# Binding an acidic strand edge on a Steroidobacter DUF5335 protein

The site on this DUF5335 family protein from Steroidobacter combines an exposed β-strand edge, a small hydrophobic patch and many acidic side chains. A binder has to satisfy backbone hydrogen bonds and cover nonpolar surface while sitting among carboxylates. All structures and outcomes here are computed, and none has been tested at the bench.

Target sequence: MSMHRIEKSQWSGFCRQLSVELPTKRATIEVASHELGVQMEAHWVPVTGVIYDADDEALEFILDDLDHLVFHPVEVYAEYGIAGVESLAIVEHDAMQIVTLRVPMMLPSPHPLH

Starting design, an 89-residue minibinder: SSKKIAAEGPDGEKVVYDTAPRDVVLFVPEKKRLFTVNLASLKTEEDRVERFIEFLSYIRKRNPELKEFYLTDEVHNSGVEGFKEILRQ

The binder's fourth strand pairs with target D65, D67 and L69, and its first helix lies across target L69 and F71. Each round edits the baseline, the best design so far, and edits are kept only where stated.

## The paired strand and its neighbours

In round 1, L34F leaves predicted binding about the same. Either side chain on the binder's fourth strand rests against target L66, and the backbone hydrogen bonds to target D65 and D67 persist. The ring seems to fit without adding anything.

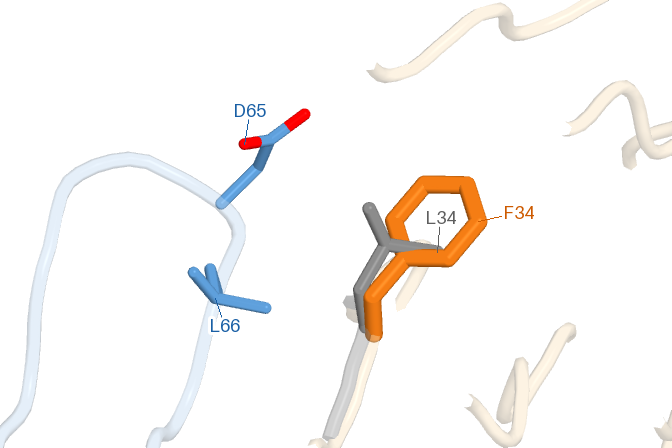
L34F beside target D65 and L66, with the old side chain gray, the new one orange and target residues blue. Here and below, any dashes link polar atoms that lie close in one sampled model; only those that persist from model to model count as bonds in the text.

Round 2, D23W/F55I, is predicted to weaken binding greatly. Tryptophan on the binder's third strand removes a like-charge pairing with target E41 but hardly reaches that residue. In the helix, isoleucine touches target F71 but loses the phenylalanine's contact with target L69. The pose shifts and the backbone bond to target D65 goes. Poorer hydrophobic cover is a plausible cause, though either edit could be responsible.

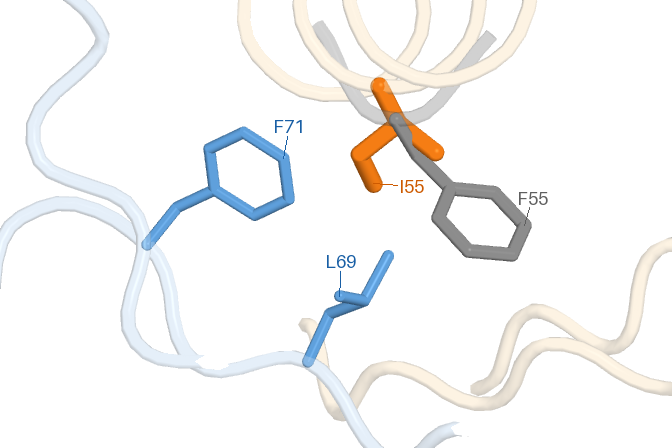
F55I with target L69 and F71.

With R33E/A40L in round 3, computed binding goes down. Binder R33 forms a salt bridge with target D67 and hydrogen bonds to the backbone of target L63, D64 and L66. Glutamate gives these up and sets a negative charge beside D67. In the binder's loop, L40 meets target L36 as alanine does. Repulsion may explain the decline, but the added bulk could contribute.

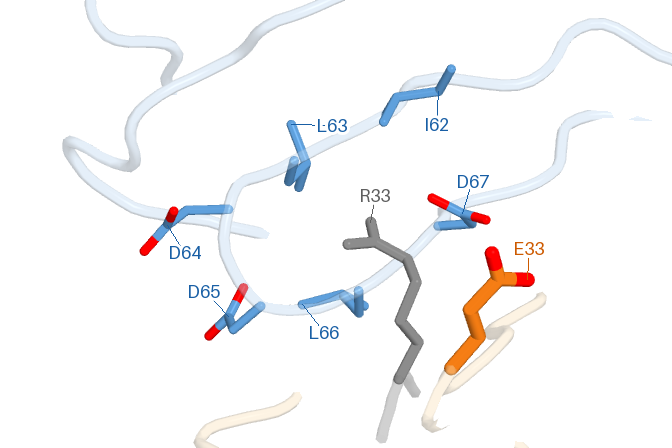
R33E with the target stretch from I62 to D67.

Round 4 brings D23E/V37L, and predicted binding is stronger. Binder E23 now lies against target E41, despite their like charges, while binder L37 keeps valine's contact with target F71. The pose shifts: binder R22 gains a salt bridge to target E35, binder S41 reaches target E92, and binder R62 replaces K61 in pairing with target D53. The benefit may come from this reseating. Both edits enter the baseline.

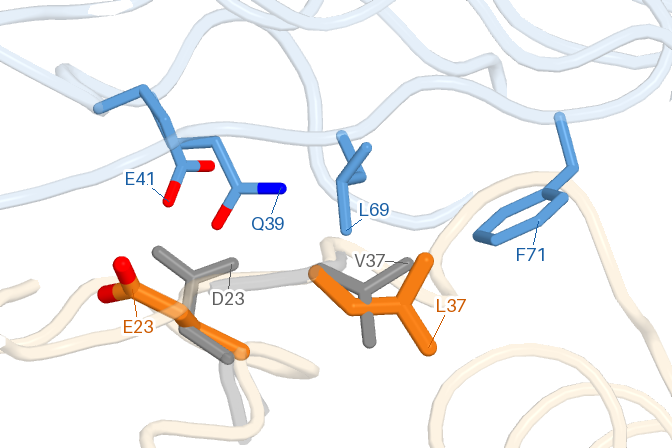
V37L and D23E with target Q39, E41, L69 and F71.

L37V/F69Y, in round 5, makes little difference to computed binding. The restored valine still touches target F71, and binder position 69, in the second helix, has no lasting target contact either way. Unless the tyrosine compensates, leucine alone is unlikely to explain the previous gain.

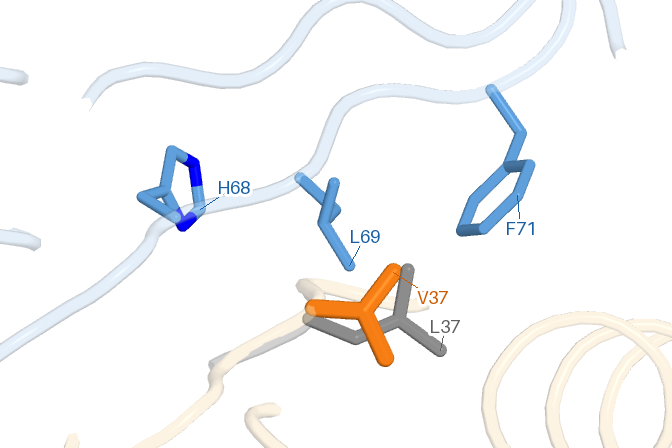
L37V near target H68, L69 and F71.

## The helix face and the flanking contacts

Predicted binding is far weaker with R51K/E54Q in round 6. Lysine keeps the contact that binder R51 makes with target F71. Binder E54, however, lies against target F71 and H72 and hydrogen bonds to the histidine, whereas glutamine only grazes them. That loss is the likelier cause, although the edits are not tested separately.

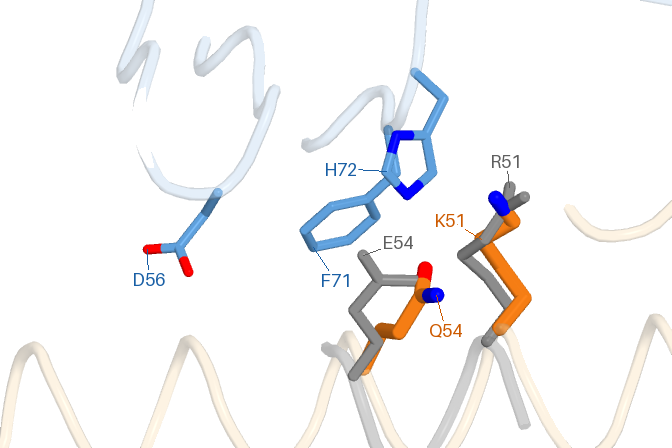
E54Q and R51K with target D56, F71 and H72.

Round 7, R22N/R33L, is predicted to leave binding roughly unchanged. Binder N22 loses the salt bridge to target E35 and most contact with target L36. Binder L33 stays against target D65 and L66 but gives up the arginine's hydrogen bonds and its bridge to target D67. These polar links appear dispensable, so round 3 more likely reflects the introduced acid or the larger residue at binder position 40.

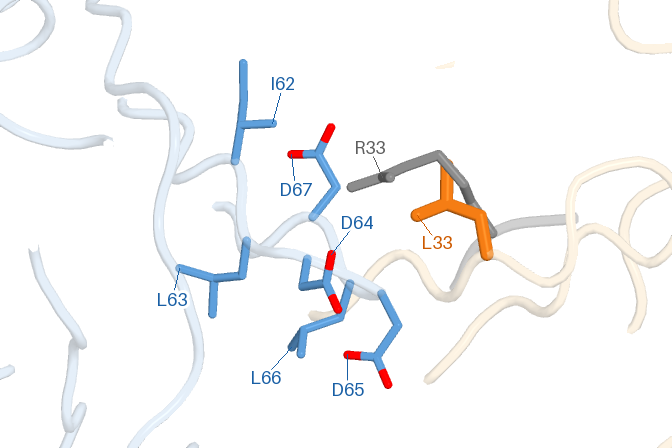
R33L alongside target I62 through D67.

In round 8, F35K/A40V is predicted to diminish binding sharply. Binder F35 rests against target D67, and lysine turns that contact into a salt bridge. Binder V40 presses on target S33 and L36, which alanine only brushes. Meanwhile binder Y17, R22 and E23 lose their packing against target L66, L36 and E41, respectively. Removing the ring or crowding the loop may unsettle the fit by more than a charge pair can repay.

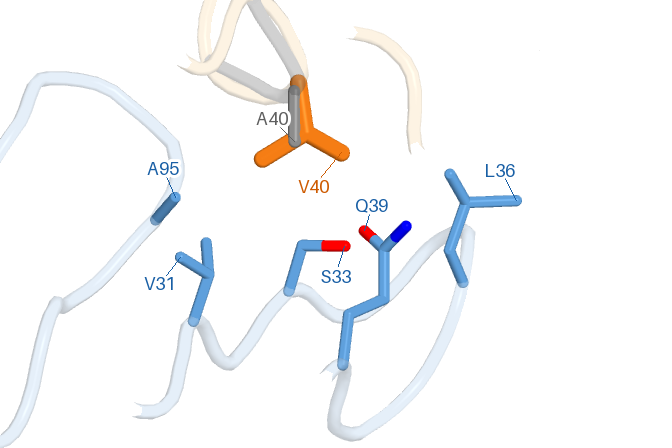
A40V among target V31, S33, L36, Q39 and A95.

Computed binding holds level with V15I in round 9. Neither residue, on the binder's second strand, makes a sustained target contact, so the extra carbon presumably has little to act on.

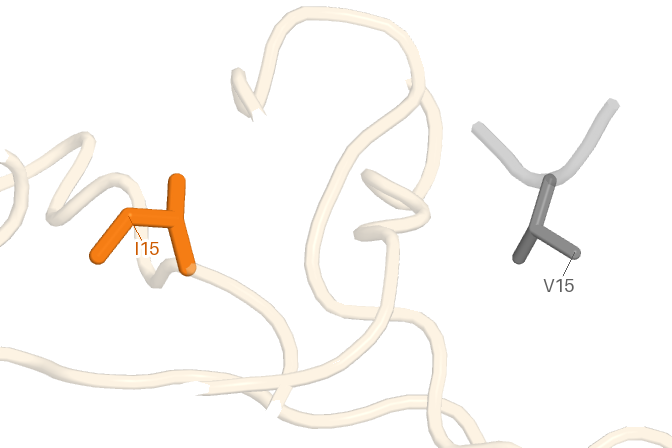
V15I, with the old binder laid onto the new pose and no target residue close enough to draw.

E23D/N63H is predicted to boost binding in round 10. Binder position 23 returns to aspartate, still near target E41 but no longer pressed against it. Binder loop position 63 has no stable target contact as asparagine or histidine. Elsewhere, binder S1 gains a backbone hydrogen bond to target Q39, binder K61 takes back target D53 from R62, and binder N38 loses its hydrogen bond to target E41. These exchanges do not clearly explain the gain. Both edits are carried forward.

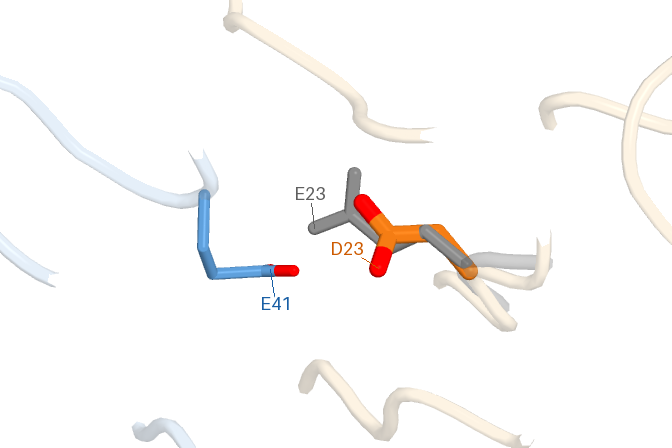
E23D next to target E41.

## The hydrophobic patch and its acidic rim

Round 11 tries D23R/F55L, and predicted binding is weaker. Binder R23 replaces repulsion with a salt bridge to target E41 and a hydrogen bond to its backbone, but binder S1 and P21 lose contact with target Q39. Binder L55 still touches target L69 and F71. Both designs lacking F55 fare worse, suggesting that its broad ring matters, yet both also alter binder position 23.

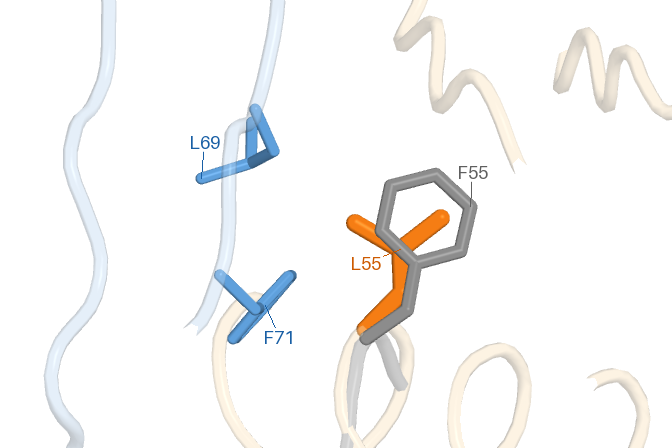
F55L against target L69 and F71.

Computed binding goes down steeply with L34Y/L37I in round 12. Binder Y34 keeps the backbone pairing but loses the side-chain contact with target L66, while binder I37 still meets target F71. The binder's links to target Q39 and E35 also go. Since phenylalanine is tolerated at position 34, the hydroxyl is a suspect, though isoleucine's shape could also be at fault.

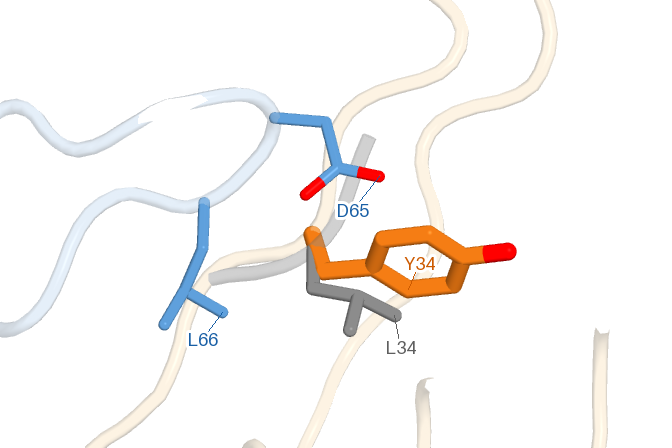
L34Y with target D65 and L66.

Y58R, in round 13, has no appreciable effect on predicted binding. The tyrosine in the binder's helix spans target D53, D56, A58, E60, L69 and F71, hydrogen bonding to E60. Arginine keeps most of that packing and forms salt bridges with the acids. The cost of stripping water from these charges may cancel their attraction.

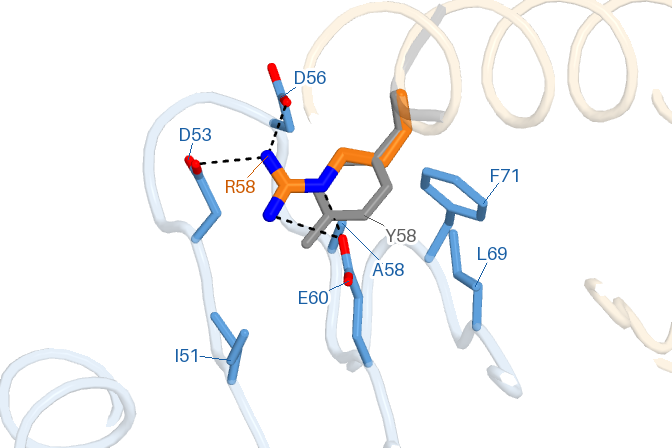
Y58R among target I51, D53, D56, A58, E60, L69 and F71.

## The loops and the Q39–E41 strand

With A40G in round 14, computed binding scarcely moves. The binder's alanine only skims target V31, S33, D94 and A95. Glycine makes no lasting contact, and neighbouring binder S41 loses its hydrogen bond to target E92. Neither interaction seems essential.

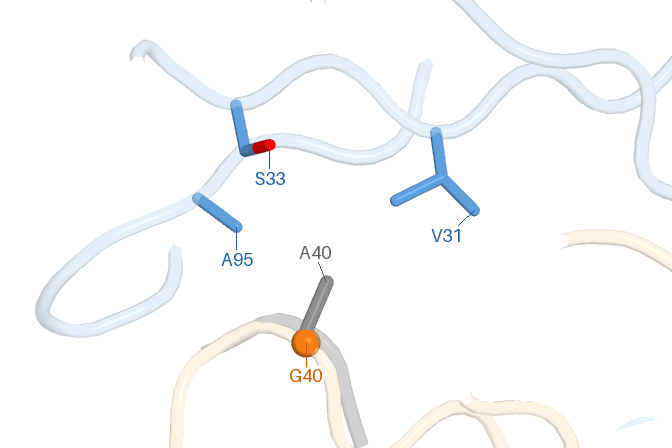
A40G near target V31, S33 and A95.

N38V/R51I is predicted to weaken binding severely in round 15. In the baseline, binder N38 touches target V31 and binder R51 lies against target F71. The edited design cannot be placed on the target with confidence, so there are no new contacts to interpret. Both edits exchange a polar side chain for a branched hydrophobic one, and their effects cannot be separated.

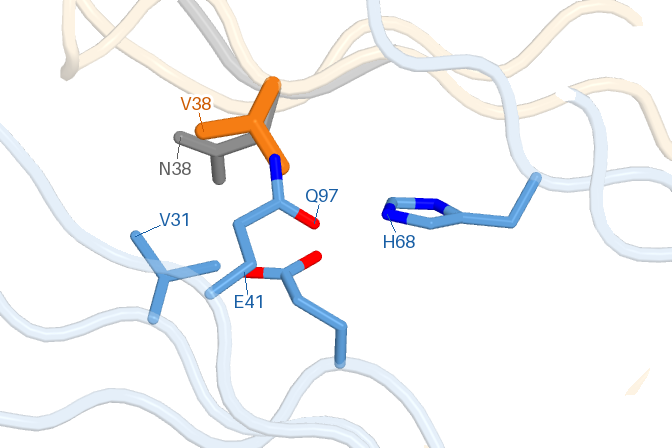
N38V with target V31, E41, H68 and Q97.

In round 16, P21R is predicted to strengthen binding. Proline in this binder loop simply rests against target Q39. Arginine makes a backbone hydrogen bond to Q39, a hydrogen bond to the backbone of target M40 and a salt bridge with target E41. Binder N38 also gains hydrogen bonds to Q39 and E41, and binder I59 reaches target L69, although binder S1 and R33 lose some contacts. Arginine probably suits this spot because it offers the backbone NH that proline lacks and a positive charge near E41. The edit is kept.

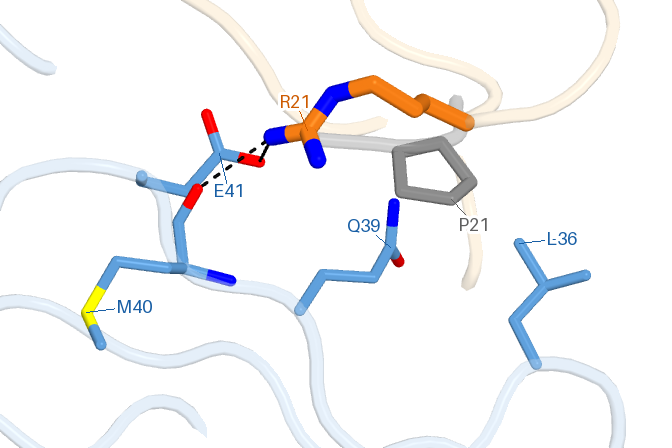
P21R with target L36, Q39, M40 and E41.

## What the target wants

The best design carries P21R/V37L/N63H relative to the start. Its modelled interface is confident, and its predicted binding is far stronger than that of the starting design.

Final sequence: SSKKIAAEGPDGEKVVYDTARRDVVLFVPEKKRLFTLNLASLKTEEDRVERFIEFLSYIRKRHPELKEFYLTDEVHNSGVEGFKEILRQ

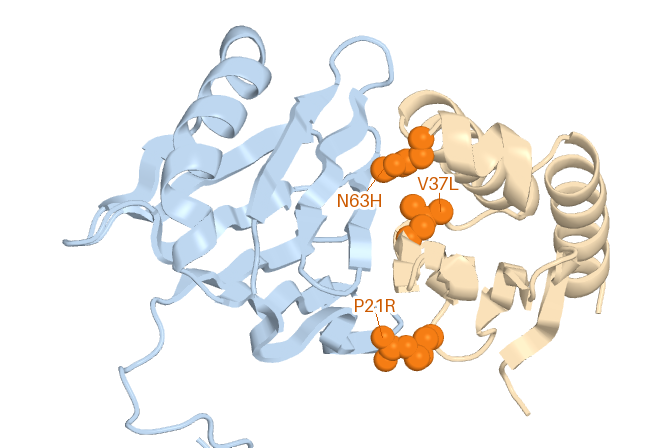
The whole final complex, with the target pale blue, the binder pale orange and side chains that differ from the start as orange spheres.

The predictions favor a binder strand whose positions 34 and 36 pair with the backbone of target D67 and L69, with leucine or phenylalanine at 34 against target L66. They favor covering target L69 and F71 with binder F55, leucine or valine at 37, and tyrosine or arginine at 58. Binder E54 beside target H72 is worth keeping, as are F35, N38 and R51, though each is changed only alongside another edit.

Arginine at binder position 21, facing target Q39 to E41, is the one gain traced to a single edit. Added salt bridges from binder positions 23, 35 and 58 come with no predicted improvement, so the target's acidity alone is a poor guide to placing positive charge. With the caution that paired edits require, the predictions favor keeping binder position 40 small and avoiding an acid at 33, tyrosine at 34, isoleucine at 37 and aliphatic replacements for F55.